A minibinder against an Actinomycetota thioredoxin

The surface this binder covers has three main parts: an extended loop near the start of the thioredoxin chain, a strand with exposed backbone, and a final helix rich in charged side chains. The binder has 90 residues and meets the target largely through its own strands and loops.

The target sequence is: MGLRSIDSPRRRPAPTTAHLTDSAGVTHVLTLEPRTLIVAVKSNCDGCRPFVEDLSIEFSDWRLIVVTRDPKPPEAGHRTVWFAPELMDDLEVVSAPFFVALDGSPLNVVTEGVVFAPEQVAREISEF

The starting binder is: MLDRAVEAARRVAESGRPESRTFRLGPNMELRIRRRRDPERPVVVIINFSEASLDRPDDLALARRIVDRAAEEGVEVEIEIAPPGAFDPA

Backbone model:
């Protein structure tokens, strides 16, 4: 976690593009748009399982992108997990499970934190 | 630390828009402050612990002080306990 001054009213800026690498090693360049929800996961992580294994999870009008620093083979019936260490660096994500909600013009981080259940994320973004 | 939490809660309450602030209180604790639509209780403070914090008196003491101060200010507190490893480097 980098230091953030709580005396500043300014939300921190977000990157506008992301390089997302699939399990075949192909990198896709994505323009990050408002109302994007990044959830970082890692291997051997009980709190991460719902975000990867439960395909029914939806977050209203937020687009969910699940990312990791731990590339692994895809598993049938699981959500795509993108290898995206540079995006995690840009967002200053250092632990998992962790969410980052992106919104606004210019794009910025509107809320973020450690989570371990989708319901926590839903509560956090419900006011935006 | 406590004074920072109170100041952050005030700024969130006064923001006039959807607002949240998040910062790490230590290696095993996170504080999140969120504005709600409820005008009677517009701010909630979330204290998020690693299970490891349950064995650390300094972590528990800090959490208790936040809870006590929030009660003095009429601010709701939620406590969340993260599974082991959630605060470890990814």
């Amino acid at each position: 976690m980098g230091l953030r001054s709580i005396d500043s009213p300014r939300r921190r800026p977000a990157p506008t593009t992301a390089h997302l690498t699939d399990s075949a090693g192909v990198t896709h360049v994505l323009t990050l748009e408002p109302r994007t929800l990044i959830v970082a996961v890692k291997s051997n992580c009980d709190g991460c399982r719902p975000f990867v294994e439960d395909l029914s999870i939806e977050f209203s009008d937020w687009r969910l992108i699940v990312v990791t620093r731990d590339p692994k083979p895809p598993e049938a019936g699981h959500r795509t997990v993108w290898f995206a260490p540079e995006l995690m660096d840009d967002l200053e994500v250092v632990s998992a499970p962790f969410f980052v909600a992106l919104d606004g013009s210019p794009l910025n981080v509107v809320t973020e934190g450690v989570v371990f259940a989708p319901e926590q994320v839903a509560r956090e973004i419900s006011e935006f | 630390m406590l004074d920072r939490a109170v100041e952050a809660a005030r700024r969130v309450a006064e923001s006039g828009r959807p607002e949240s602030r998040t910062f790490r209180l230590g290696p095993n604790m996170e504080l999140r402050i969120r504005r709600r639509r409820d005008p009677e209780r517009p701010v909630v403070v979330i204290i998020n612990f690693s299970e490891a914090s349950l064995d650390r008196p300094d972590d528990l003491a800090l959490a208790r002080r936040i809870v006590d101060r929030a009660a003095e200010e009429g601010v709701e507190v939620e406590i969340e306990i993260a599974p082991p490893g959630a605060f470890d480097p990814a």

Nothing here is tested at the bench: structures and changes in binding are all computed. Each step makes replacements in the binder and is compared with the best design so far, the parent sequence.

We begin with M29→Q + A86→V, and predicted affinity rises. In a binder loop, A86 only grazes the target, whereas valine rests against target P97, a natural partner for a small nonpolar branch. Strand position 29 makes no lasting contact either way. Valine is the likelier contributor, though it is not tested alone. Both enter the parent sequence.

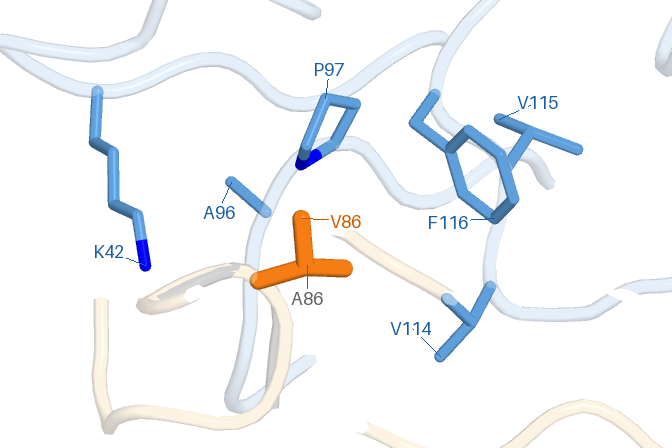
A86→V near target P97 and V114, with the old side chain gray, the new one orange and target residues blue. Throughout, dashed lines are the polar contacts of just the one model drawn; some don't hold up in repeat predictions, and the text doesn't count them.

With R17→V + A90→R, predicted affinity falls sharply, and the model cannot place the binder reliably. Valine removes a like-charge pairing with target R11, but also the packing against it. At the binder's tip, A90 lies against target S95 and shares a backbone hydrogen bond with target V94, where arginine may be too bulky. We keep the parent.

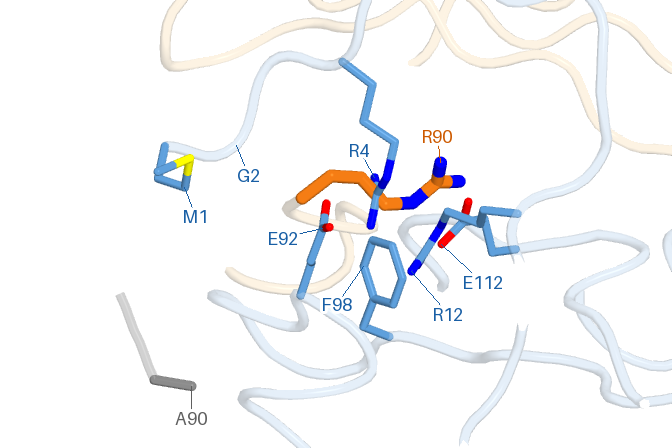
A90→R overlaid on the parent's pose, near target R4, E92 and F98.

Next is R17→E + R34→P, which brings a steep fall in predicted affinity and no dependable docking. Glutamate might suit target R11, but proline removes binder R34's salt bridge to target E124 and fits poorly in a strand. The pair is dropped.

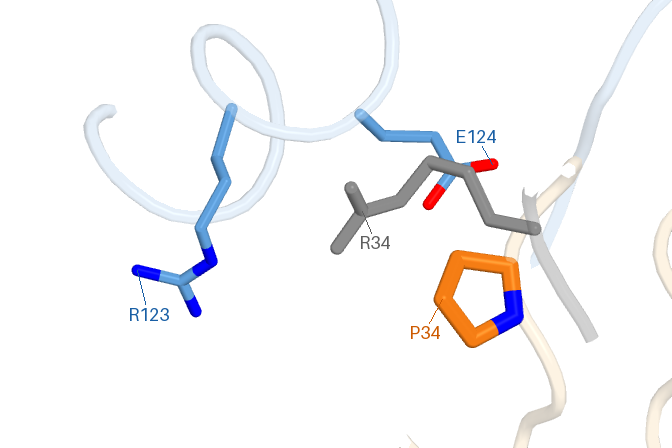
R34→P beside target R123 and E124.

For I46→L + N48→I, predicted affinity rises. Both lie in the binder's third strand. Position 46 just brushes target E124 before and after, while 48 trades a hydrogen bond to the backbone of target V114 for nonpolar packing on that residue. Binder V86 now reaches V114 too, and binder R32 gains a hydrogen bond to the backbone of target E112, suggesting a snugger fit. Both replacements stay.

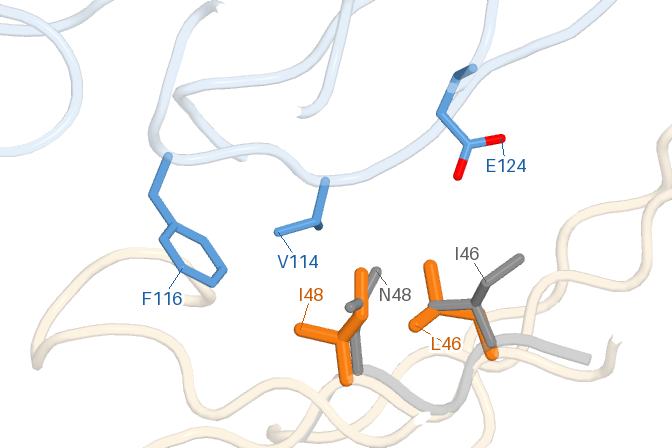
N48→I and I46→L with target V114, F116 and E124.

R24→Q + F87→L makes predicted affinity fall a long way. The binder's strand residue R24 hydrogen-bonds to target S95, while glutamine merely skims the target's first residues. Leucine still touches target V114, as phenylalanine does, but binder V86 shifts from there to target F116, and binder A90 loses contact with target K42. The lost bond or the resettled loop could be responsible, and neither replacement is kept.

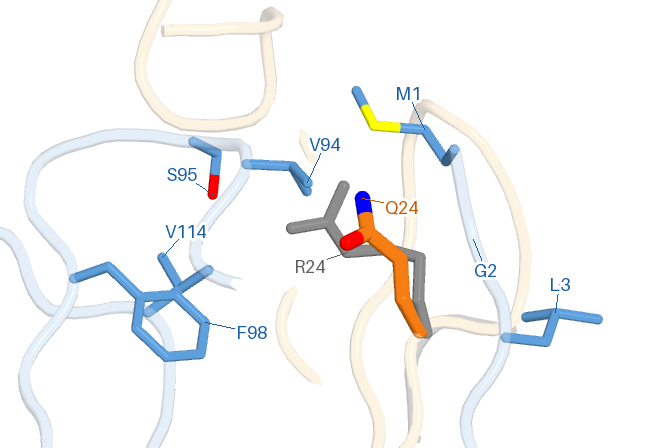
R24→Q with target M1, G2, L3 and S95.

Then comes N28→D + A61→E, and predicted affinity falls heavily, with no trustworthy placement. Neither the loop asparagine nor the helix alanine steadily touches the target, so contacts do not explain this. The parent stands.

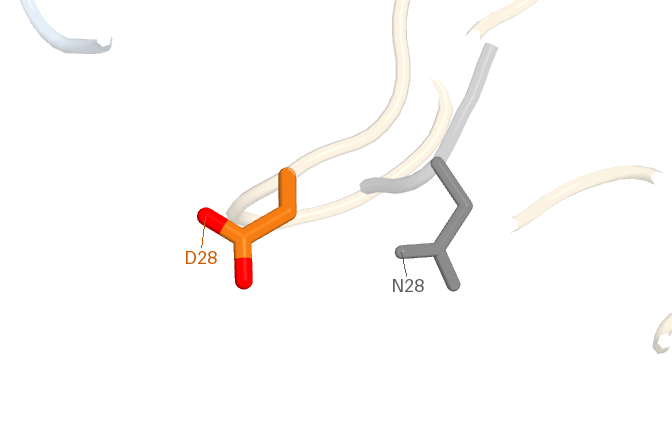
N28→D overlaid on the parent's pose, with no target residue close enough to draw.

A5→I + V75→I gives a rise in predicted affinity. In the binder's first helix, alanine scarcely reaches target I6, and the larger isoleucine packs against it, plausibly burying more nonpolar surface. Loop position 75 stays clear of the target. Elsewhere, binder R21 gains a hydrogen bond to the backbone of target S8, and binder R37 loses its backbone bond to target E127. We carry both forward.

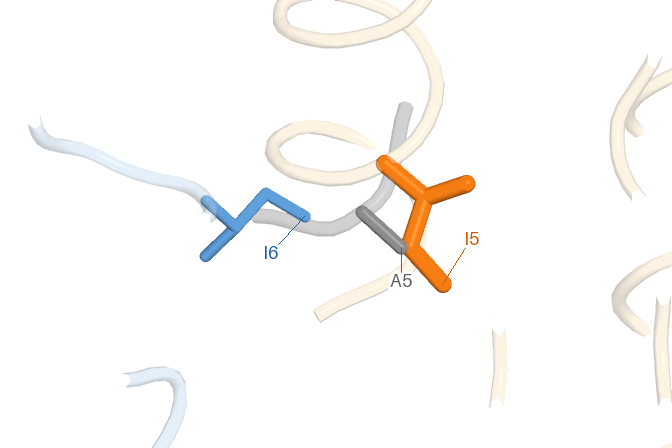
A5→I next to target I6.

Under L46→D + V86→Y, predicted affinity falls far and the binding position becomes uncertain. Aspartate brings negative charge near target E124, and tyrosine may overfill the space valine occupies against target P97 and V114. We set both aside.

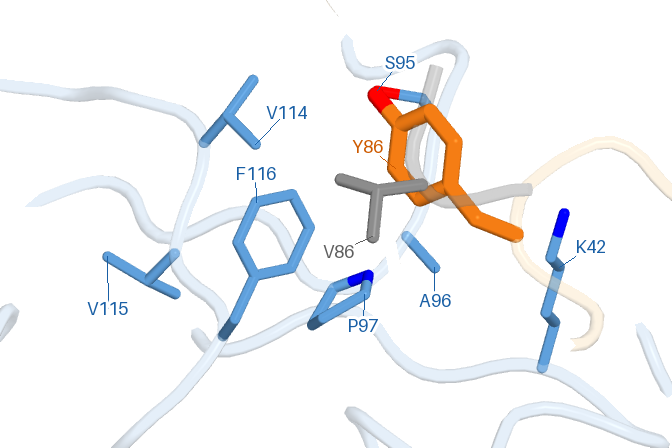
V86→Y among target P97, V114 and F116.

The step R32→E + E80→L produces a large fall in predicted affinity, without a reliable complex. Binder R32 bonds to the backbone of target E112 and V114 and forms a salt bridge with target E124; glutamate cannot donate those bonds and would repel E124. Leucine likewise cannot reproduce binder E80's hydrogen bond to target Q120 or its salt bridge to target R123. Both strand residues are restored.

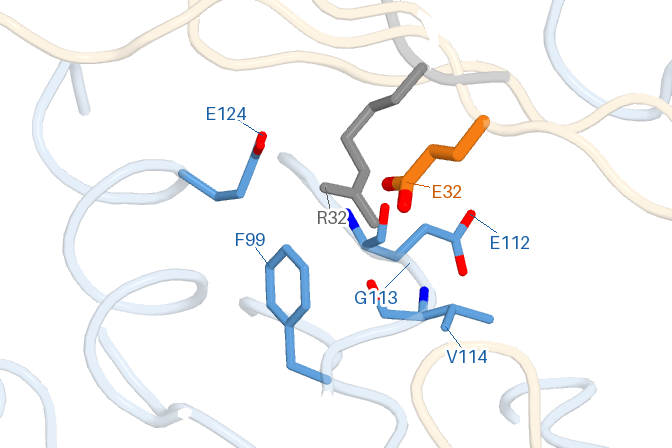
R32→E overlaid on the parent's pose, with target E112, V114 and E124.

At R34→L + R37→E, predicted affinity falls steeply, and no convincing arrangement emerges. These binder arginines form salt bridges with target E124 and E127, respectively. Removing one charge and reversing the other probably spoils the match to this acidic stretch, so the parent is unchanged.

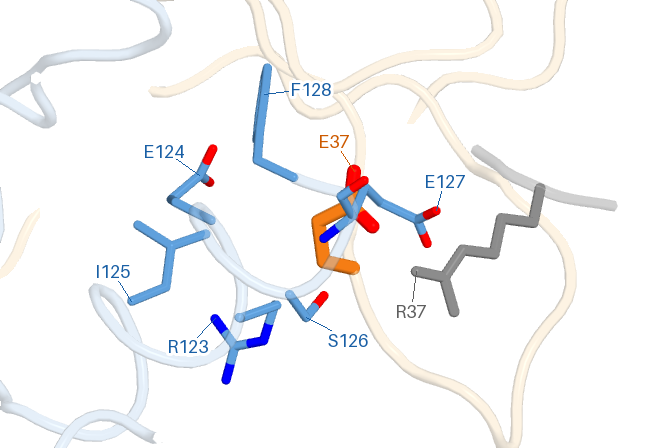
R37→E overlaid on the parent's pose, near target E124 and E127.

With R11→Y + S20→A, predicted affinity holds about level. On the binder's first helix, tyrosine packs on target P9, where arginine only grazes target I6 and D7. On its first strand, alanine gives up serine's hydrogen bond to target T111 and touches target F128. Binder R32 also loses its bond to target E112. Gains and losses may cancel, and we stay with the parent.

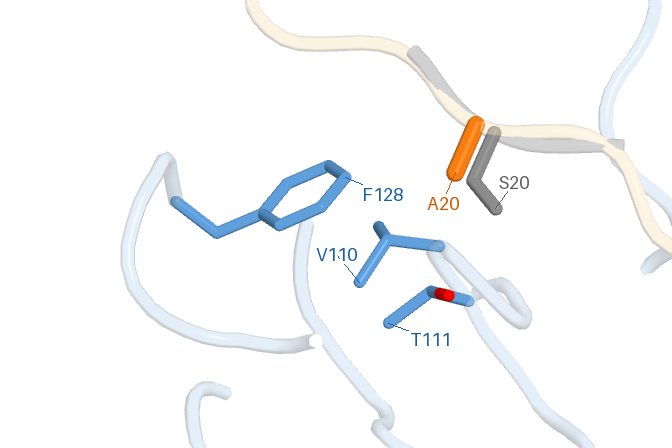
S20→A with target V110, T111 and F128.

Now R21→S + R35→K: predicted affinity falls greatly, and the docking is unresolved. Serine is probably too short to repeat binder R21's hydrogen bond to the backbone of target S8. Lysine keeps the charge at a strand position that hardly meets target E127, so it looks the milder change, though we cannot separate them. Neither goes forward.

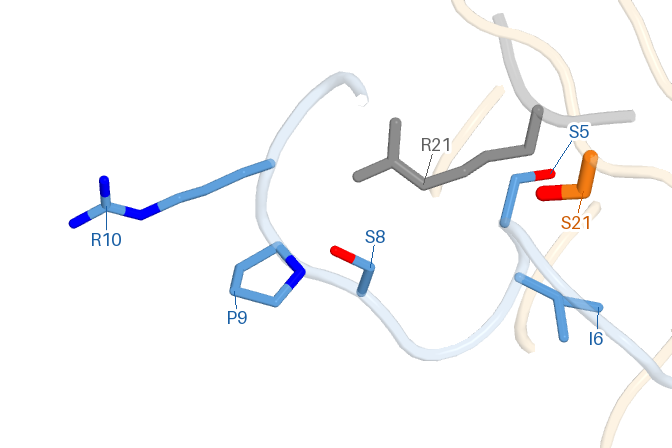
R21→S overlaid on the parent's pose, near target S8, P9 and R10.

After P18→R + I33→F, predicted affinity falls. Arginine keeps the loop proline's contacts with target R11, E127 and F128, and phenylalanine newly reaches target I6 from the binder's second strand. However, binder R17 stops packing on target R11, and binder R34 nears the like charge of target R123. Those shifts, or losing proline's rigidity, may outweigh the added packing. The pair is discarded.

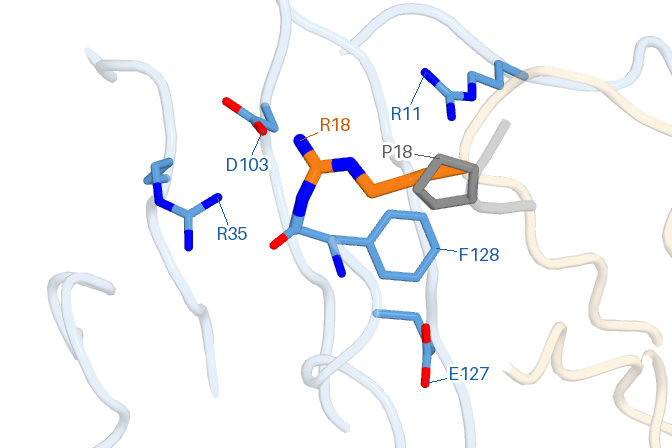
P18→R with target R11, E127 and F128.

R34→I + F87→P leads to a deep fall in predicted affinity, with no credible placement. Again the salt bridge to target E124 is impossible, while proline removes the ring lying on target V114 and constrains the binder's loop. We return to the parent.

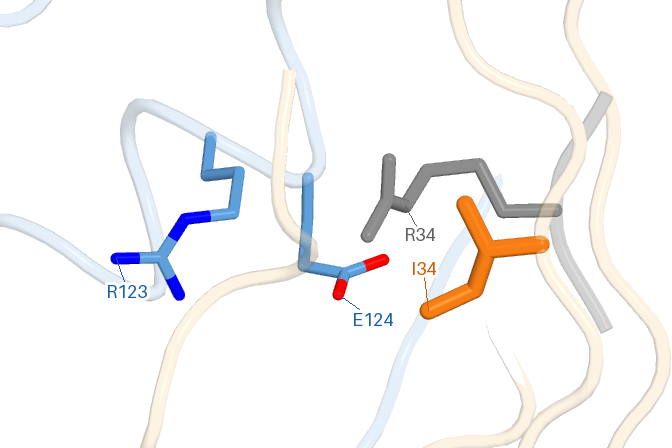
R34→I overlaid on the parent's pose, beside target R123 and E124.

For S20→F + F87→D, predicted affinity falls sharply, leaving the binder's position in doubt. The earlier alanine suggests that position 20 can spare its hydrogen bond to target T111, but phenylalanine may be too large there. Aspartate, meanwhile, offers a charge to nonpolar target V114. Both are rejected.

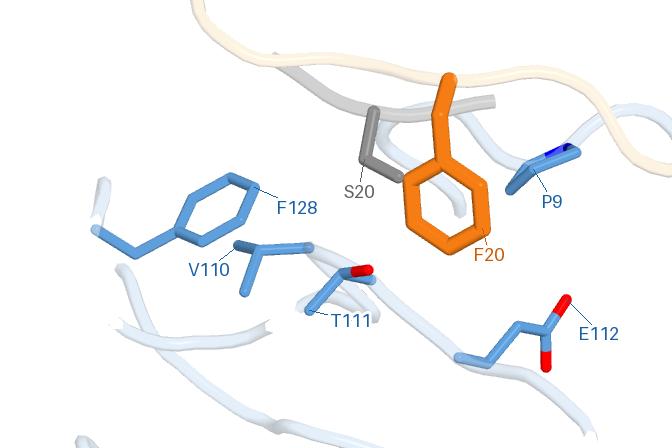
S20→F near target T111, E112 and F128.

With F23→P + A82→L, the fall in predicted affinity is large and the complex is poorly defined. Proline removes the ring packed on target I6 and may distort the binder's first strand. In its fourth strand, alanine already touches target F116, so leucine may crowd it. The parent remains.

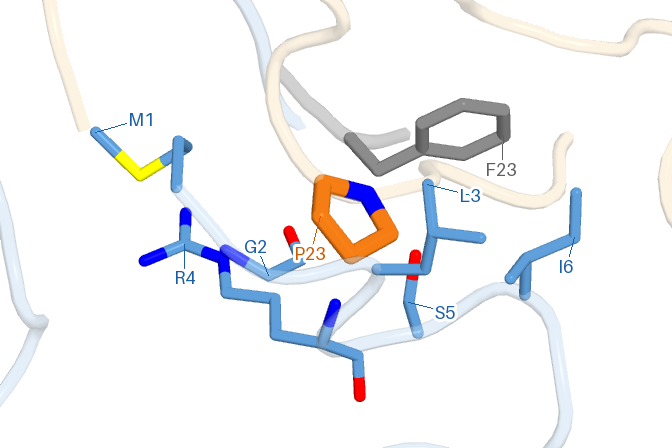
F23→P overlaid on the parent's pose, with target R4, S5 and I6.

On making A8→E + R37→Q, we see predicted affinity rise. The helix alanine packs on target I6; glutamate instead forms a salt bridge with target R10, which binder R11 and R21 now also lie against. Glutamine gives up the salt bridge to target E127 but keeps the packing. The new charge pair plausibly more than covers that loss, and both replacements are kept.

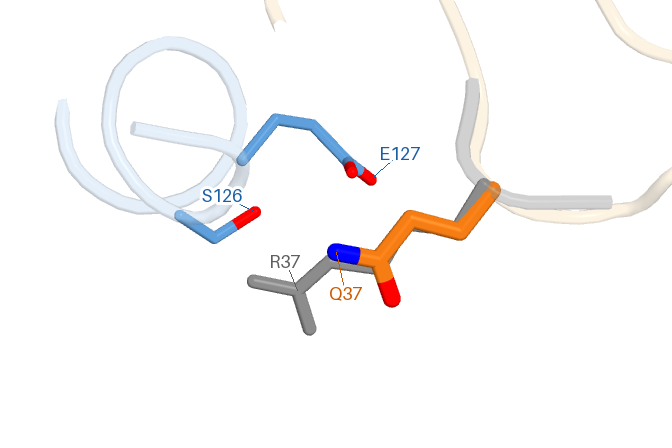
R37→Q beside target S126 and E127.

This last design is the best overall, with a confidently modelled interface and predicted affinity far above the start. It carries A5→I + A8→E + M29→Q + R37→Q + I46→L + N48→I + V75→I + A86→V.

Its sequence is: MLDRIVEEARRVAESGRPESRTFRLGPNQELRIRRRQDPERPVVVLIIFSEASLDRPDDLALARRIVDRAAEEGIEVEIEIAPPGVFDPA

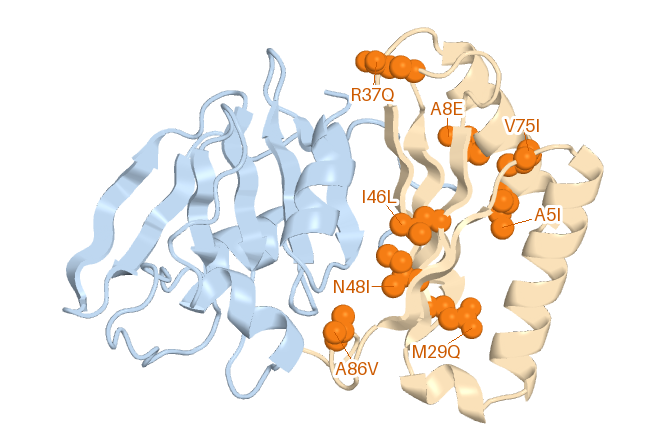
The final complex, with the target pale blue, the binder pale orange and side chains changed from the start as orange spheres.

So what does this target want? Since replacements come in pairs, each preference is an inference. The predictions favor nonpolar side chains of fitting size: binder I5 and F23 on target I6, binder I48, V86 and F87 around target V114 and P97, and a small binder residue at 82 against target F116. They favor complementary charges, with binder R32 and R34 facing target E124, binder E80 facing target R123 and binder E8 facing target R10. Binder R21 and R24 are worth keeping along the target's early loop, while position 37 can do with neutral glutamine.

The predictions discourage acids at binder positions 32, 37, 46 and 87, prolines in the contacting strands, and bulky side chains at 20, 82, 86 and 90.